# Editing an antibody Fv against a UPF0147 family protein

The target is a UPF0147 family protein from Methanobrevibacter sp.

Target sequence: MSSQIDEVCEILDYIADNNTVPRNIREAAGDSSNLLKDEEQDQSIKISTVLGKLDEISNDPNIPVHARTLIWEVLSKLESI

Starting Fv, with heavy (HC) and light (LC) chains each numbered sequentially: VH: QVQLQQSDAELVKPGASVKISCKASGYTFTSNFMHWVKQKPEQGLEWIGYIDLEDGDTKYNEKFKGKATLTADKSSSTAYMQLNSLTSEDSAVYFCKMLTEEYWGQGTTLTVSS VL: DIVMTQSQKFMSTSLGNRVSVTCKASQNIMLVLAWFQQKPGQSPKTLIYSASYRFSGVPDRFTGSGSGTDFTLTINNVQSEDLAEYFCQQLYSTSLTFGGGTKLEIK

Here is the predicted structure of the unmutated complex.
């Protein structure tokens, strides 16, 4: 598991536990982190799935600006893998 | 555009209670949190607590437990803060705030006068 | 609670100058910090979110920088309308906390 995946999961776990972020966005972040940690699945499939989900929630009209910025950071890190 | 309209200024006696309202418009009320903040000129800004507008769950700054009670009414898109057992230390401007667009209500001035 | 410290309570400057307002968090808050402007008798207005992103309609002479524990709001080419108090706020935890504020005077 790359150090970039560890960094991404740290950010996603923070979002998932932050009650200043709406529930649907917290759930998406948590699910994405759990998927990236799942060693039973192919890494390119996990990353592709997470990229799609996070791109979707980054466009959610209820997303707070601080969460959107963190998700943009995650998307950028994942795309460099 | 989100707008947060708070109730008018209050002048009350020590020992009374007051209920301040914050009506949200131009936004989906139930997908967010309403935060409340106290401001005194000498003490700056203090976070009181929040209410989850979806399910009514609340969290309070320990300093304000027993002082403040947060509620919300989905049908009117209005959040409420009740302040109990008022003293002169409760005289302040009170703001409601949502985090989605970082907007503040206009503030409600509370004056507790003996 | 995460303590937010603004070490300068007052700052004085002249029109056209550059000033920097600092804010220090008691723990790593990543980039999850906002800056507000408050003029006398008004509610706070957001200037910067996520440490460095200007809120809509905020002049580009306002810039934010920093991450982790040390953050700076810089005002370039100070204008008369910048007479205000400036606060930082962390959004990292659900128990929001604010800096004590920095009052900017313009000579």
């Amino acid at each position: 598991m790359s150090s970039q995946i560890d960094e991404v999961c740290e950010i996603l776990d923070y979002i998932a536990d932050n009650n200043t972020v709406p529930r649907n966005i917290r759930e998406a972040a948590g699910d994405s982190s759990n998927l990236l940690k799942d060693e039973e699945q192919d890494q390119s499939i996990k990353i592709s799935t997470v990229l799609g989900k996070l791109d979707e929630i980054s466009n959610d009209p209820n997303i707070p600006v601080h969460a959107r910025t963190l998700i943009w950071e995650v998307l950028s890190k994942l795309e460099s893998i | 555009q989100v707008q947060l309209q708070q109730s008018d200024a209050e002048l009350v006696k020590p020992g009374a209670s007051v209920k301040i309202s914050c009506k949200a418009s131009g936004y989906t009320f139930t997908s967010n949190f309403m935060h409340w903040v106290k401001q005194k000129p000498e003490q700056g800004l203090e976070w009181i607590g929040y209410i989850d507008l979806e399910d009514g769950d609340t969290k309070y700054n320990e300093k304000f437990k027993g002082k403040a009670t947060l509620t919300a009414d989905k049908s009117s898109s209005t959040a409420y803060m009740q302040l109990n057992s008022l003293t002169s230390e409760d005289s302040a401007v009170y703001f409601c705030k949502m985090l989605t667009e970082e907007y503040w209500g206009q503030g409600t001035t509370l004056t507790v006068s003996s | 609670d995460i303590v937010m410290t603004q070490s300068q309570k007052f700052m004085s400057t002249s029109l056209g100058n550059r000033v920097s307002v600092t804010c220090k968090a008691s723990q790593n808050i990543m980039l999850v910090l906002a800056w507000f402007q408050q003029k006398p008798g008004q509610s706070p207005k957001t200037l910067i979110y996520s440490a460095s992103y200007r809120f809509s309609g905020v002049p580009d002479r306002f810039t934010g920088s920093g991450s982790g524990t040390d953050f700076t709001l810089t005002i370039n080419n100070v204008q008369s309308e910048d007479l205000a108090e400036y606060f930082c706020q962390q959004l990292y935890s659900t128990s929001l906390t604010f800096g004590g504020g920095t009052k900017l005077e313009i000579k």

All structures and effects on binding described here come from computation, not experiment.

## HC T100D

This candidate comes out behind the starting template in the prediction. In CDR-H3, Thr100 packs against target Asn62, whereas Asp only grazes target Pro64 and Val65, so the new charge seems to lack a partner. The salt bridge from HC Asp55 to target Arg23 also goes.

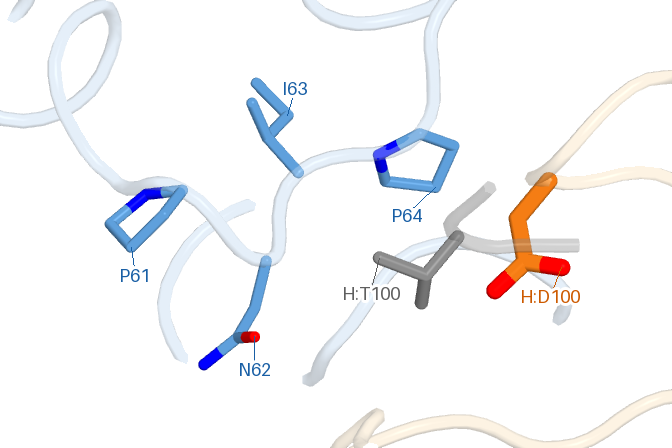
HC T100D near target Pro61 to Pro64, with the old side chain gray, the new one orange and target residues blue. Each close-up shows one of several predicted models, with close polar atoms joined by dashes; the text follows the consensus of the predictions, so the two can differ.

## LC Y49I + L96E

The pair is a large predicted loss. Framework Tyr49 rests on target Val65, while Leu96 in CDR-L3 has no steady contact. The candidate cannot be placed reliably on the target, and either the missing ring or the added charge could be responsible.

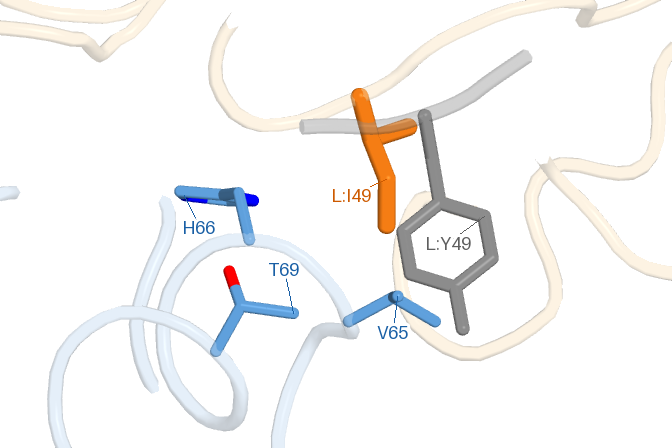
LC Y49I with target Val65, His66 and Thr69.

## HC Y27W

Y27W is predicted to be neutral. This CDR-H1 position trades a hydrogen bond to target Asn62 for packing on the same residue, apparently an even exchange. The template stays.

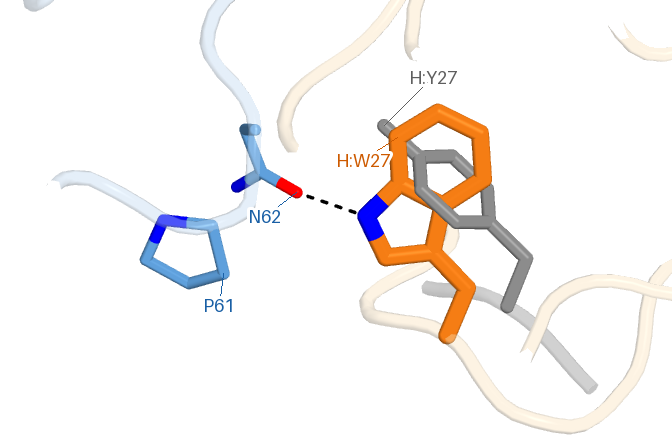
HC Y27W with target Pro61 and Asn62.

## HC L99H + HC E101P + LC L31I

These edits come out far ahead in the prediction, and the candidate becomes the template. In CDR-H3, Leu99 only brushes target Thr20 and Pro64, but His packs on Thr20 and hydrogen-bonds to it. Position 101 has no steady contact as Glu or Pro, though proline may stiffen the loop. Ile31 in CDR-L1 keeps leucine's packing on target Thr69 and Leu70.

Elsewhere, HC Thr100 gains a hydrogen bond to the target's Val65 backbone and LC Met30 reaches target Ile11, while HC Asp55 loses target Arg23. No single edit can be given the credit.

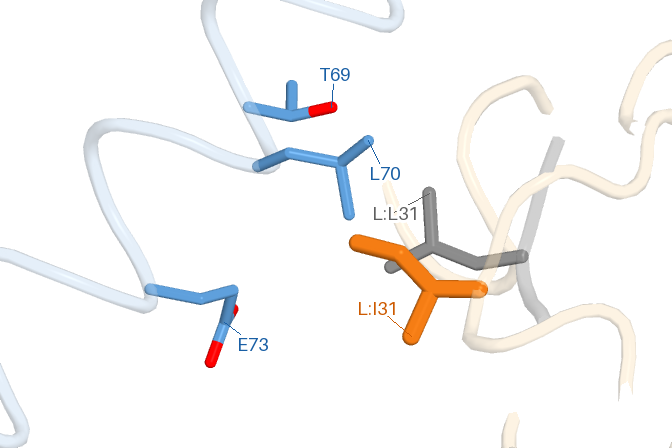
LC L31I with target Thr69, Leu70 and Glu73.

## HC F33P + HC Y50N + LC Y92F

The combination is predicted to be strongly deleterious. Pro33 in CDR-H1 still packs on target Thr20, and Phe92 in CDR-L3 retains both its packing and its backbone hydrogen bond with target Tyr14. Asn50 in CDR-H2 gives up a faint contact with target Asn19. Farther off, HC Glu102 and LC Ser50 lose hydrogen bonds to target His66, so removing the HC rings may disturb how the Fv sits.

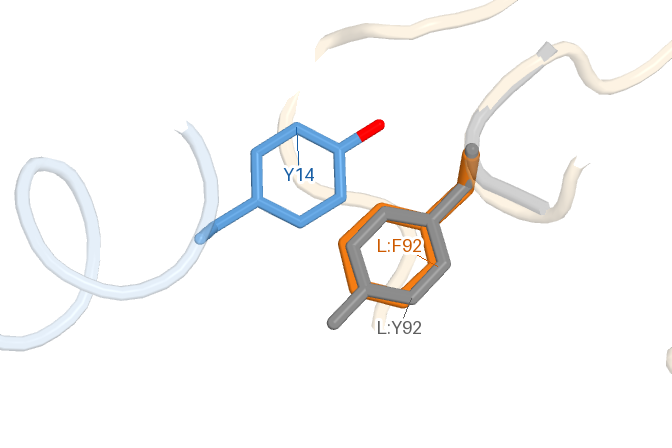
LC Y92F with target Tyr14.

## LC L91V + Y92H

This CDR-L3 pair is a predicted loss. Leu91 packs on target His66, but the shorter Val merely grazes target Tyr14. His92 keeps tyrosine's contacts with Tyr14. The cost may be indirect, since the hydrogen bonds from HC His99 to target Thr20 and from HC Glu102 to His66 disappear.

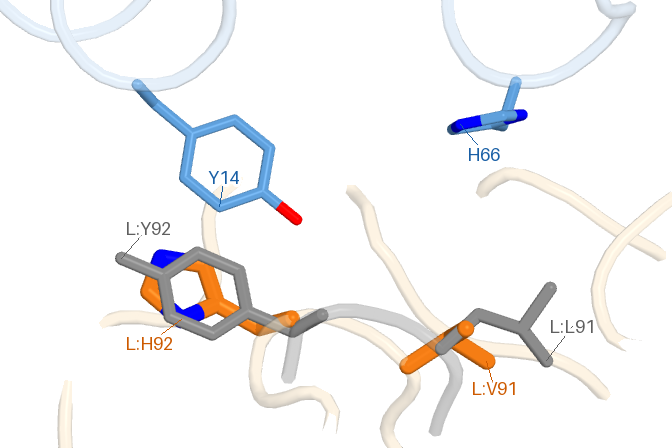
LC L91V + Y92H with target Tyr14 and His66.

## HC T100D

On the current template, T100D is a predicted gain and is carried forward. Thr100 now lies against target Pro64 and hydrogen-bonds to the Val65 backbone. Asp packs along Pro64, Val65 and His66 and bonds to the backbone of both Val65 and His66.

These residues begin a helix, where exposed backbone amides suit a short carboxylate. The same edit probably fared differently before because the loop then sat by target Asn62, poorly placed to cap the helix.

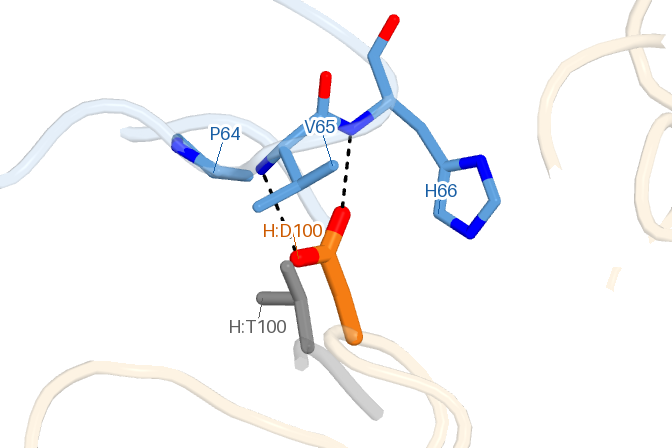
HC T100D with target Pro64, Val65 and His66.

## HC M34I + LC L91S

The candidate comes out ahead in the prediction and becomes the template. HC position 34, in CDR-H1, has no steady target contact before or after. Ser91 replaces leucine's packing on target His66 with glancing contacts to Tyr14 and His66. The contacts do not explain the gain, but a bulky residue at LC 91 is evidently dispensable here.

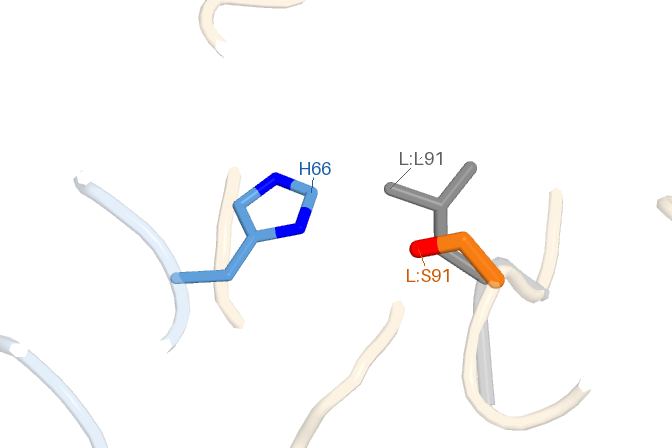
LC L91S with target His66.

## HC E102F

E102F is predicted to be deleterious. Glu102 in CDR-H3 hydrogen-bonds to target His66, whereas Phe packs on target Val65. HC Asp100 also loses its hold on His66, which suggests that the new packing does not repay the lost polar contacts.

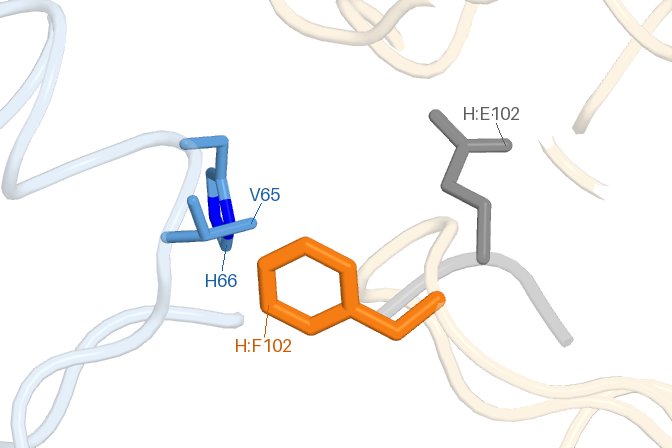
HC E102F with target Val65 and His66.

## HC E102F + LC F55H

Together these are predicted to be about neutral, and the template stays. Phe102 again swaps target His66 for Val65, and this time HC Asp100 loses its contacts with target Pro64 and Val65. Position 55 in CDR-L2 has no steady contact as Phe or His. LC Met30 gains packing on target Leu70, but why the pair fares better than E102F alone is unclear.

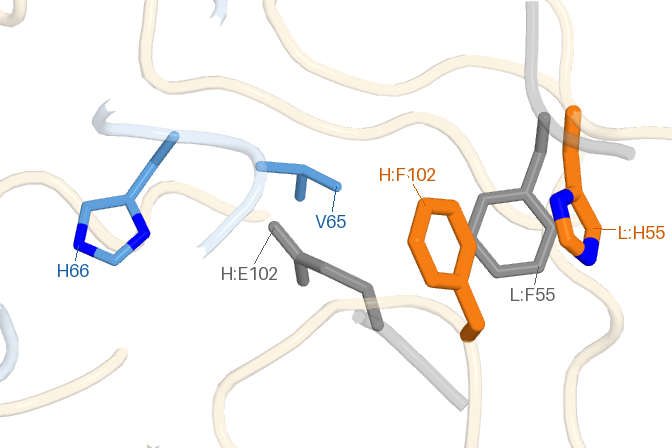
HC E102F + LC F55H with target Val65 and His66.

## HC D52E

The prediction is essentially unchanged by D52E. This CDR-H2 aspartate forms a salt bridge with target Arg23 in the starting design but has no steady contact in the template, and the longer Glu finds none either.

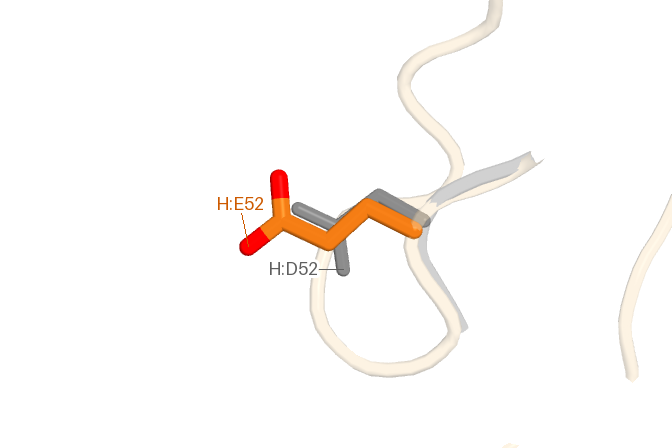
HC D52E, with no target residue near enough to draw.

## HC Y50W + LC S50Y

This candidate falls far behind in the prediction. HC Tyr50 only skims target Asn19, while LC Ser50 in CDR-L2 packs on and hydrogen-bonds to target Thr69. No reliable binding mode emerges with the larger residues. Tyrosine may crowd the helix where serine fits, though the tryptophan could also contribute.

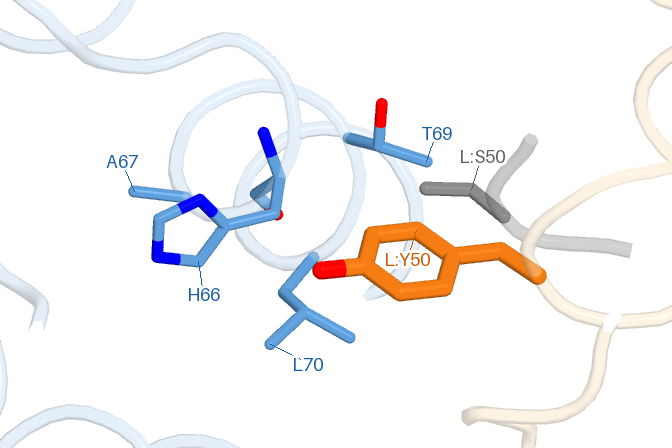
LC S50Y with target His66, Ala67, Thr69 and Leu70.

## HC D52E + LC F55H

The pair is predicted to be neutral and is not kept. Neither position contacts the target steadily, before or after, which fits the lack of effect.

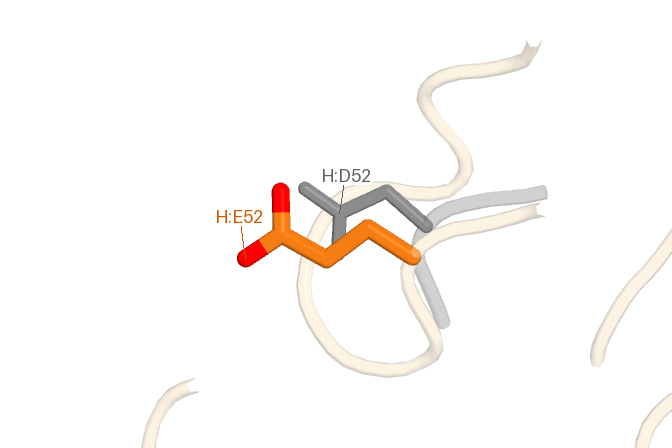
HC D52E, with no target residue within drawing range.

## HC D52E + H99N + D100Q

A large predicted loss follows these edits. Glu52 again has no steady contact. Asn99 loses histidine's packing on target Thr20, and Gln100 still packs on target Pro64 and His66 but forfeits the backbone hydrogen bonds. As D52E alone is neutral, the CDR-H3 edits are the likely cause, with Gln a longer, uncharged and probably poorer helix cap.

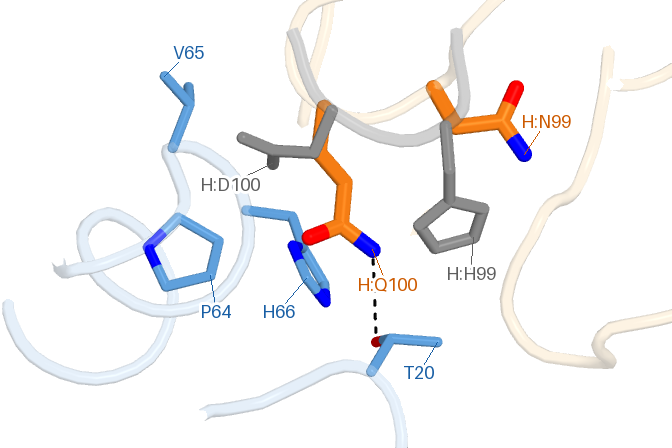
HC H99N + D100Q with target Thr20, Pro64, Val65 and His66.

## HC D100L + LC M30V

These edits are predicted to be strongly deleterious, and the modelled complex is too uncertain to assign contacts. Leucine's side chain cannot make the hydrogen bonds of Asp100 to target Val65 and His66. Valine may be too short to cover target Glu10, Ile11 and Tyr14 as Met30 does from CDR-L1. Either could account for the loss.

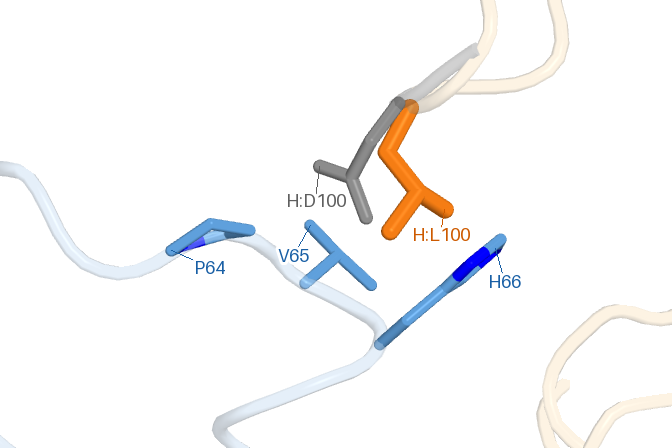
HC D100L, overlaid on the template's pose, with target Pro64, Val65 and His66.

## LC Y49L

Y49L comes out far behind in the prediction. Framework Tyr49 packs on target Val65 and Thr69, while Leu scarcely reaches Val65. LC Ile31 and Ser50 also lose their packing on Thr69, and new hydrogen bonds from LC Tyr53 to target Glu73 do not compensate. The broad ring seems to seat the LC against this helix, consistent with the earlier Y49I candidate.

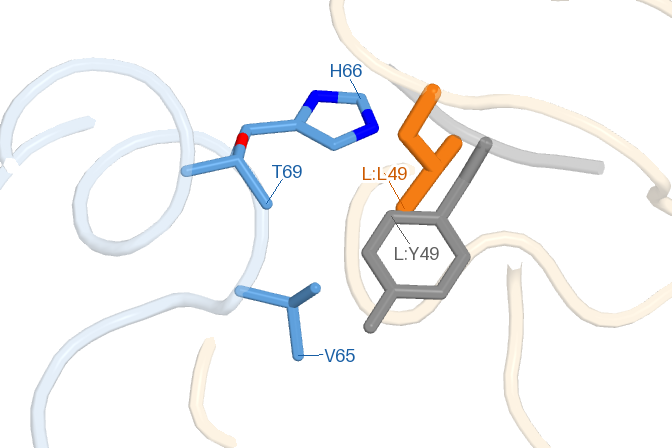
LC Y49L with target Val65, His66 and Thr69.

## The final design

The best design carries HC M34I + L99H + T100D + E101P and LC L31I + L91S. It is a large predicted gain over the start, with a confidently modelled interface.

Final sequence: VH: QVQLQQSDAELVKPGASVKISCKASGYTFTSNFIHWVKQKPEQGLEWIGYIDLEDGDTKYNEKFKGKATLTADKSSSTAYMQLNSLTSEDSAVYFCKMHDPEYWGQGTTLTVSS VL: DIVMTQSQKFMSTSLGNRVSVTCKASQNIMIVLAWFQQKPGQSPKTLIYSASYRFSGVPDRFTGSGSGTDFTLTINNVQSEDLAEYFCQQSYSTSLTFGGGTKLEIK

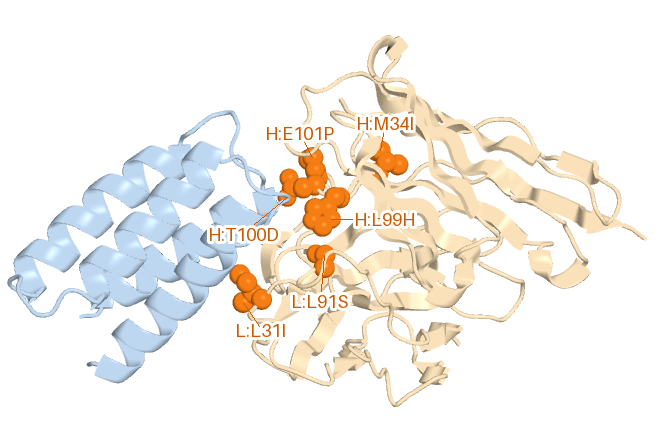
The final complex, with the target pale blue, the binder pale orange and side chains that differ from the start as orange spheres.

## What this target wants

The predictions favor a short carboxylate at HC 100, once CDR-H3 lies against the backbone of target Val65 and His66. Beside it, they favor Glu at HC 102 to hydrogen-bond to His66, and His at HC 99 against target Thr20.

Along the helix from target Val65 to Glu73, the preferred LC surface has an aromatic Tyr49, a small polar Ser50 and an aliphatic Ile31, with Tyr53 on target Trp72. Around target Tyr14, the models retain the long Met30 and the ring and backbone hydrogen bond of Tyr92 in the LC, while LC 91 can be small.

The clearest thing to avoid is an aliphatic replacement for LC Tyr49. Gln or Leu at HC 100, bulk at LC 50, a shorter LC 30 and loss of the rings at HC 33 and 50 are also disfavored, though only tested in combinations. The edits tried at HC 27, HC 52 and LC 55 offer no predicted gain over their templates.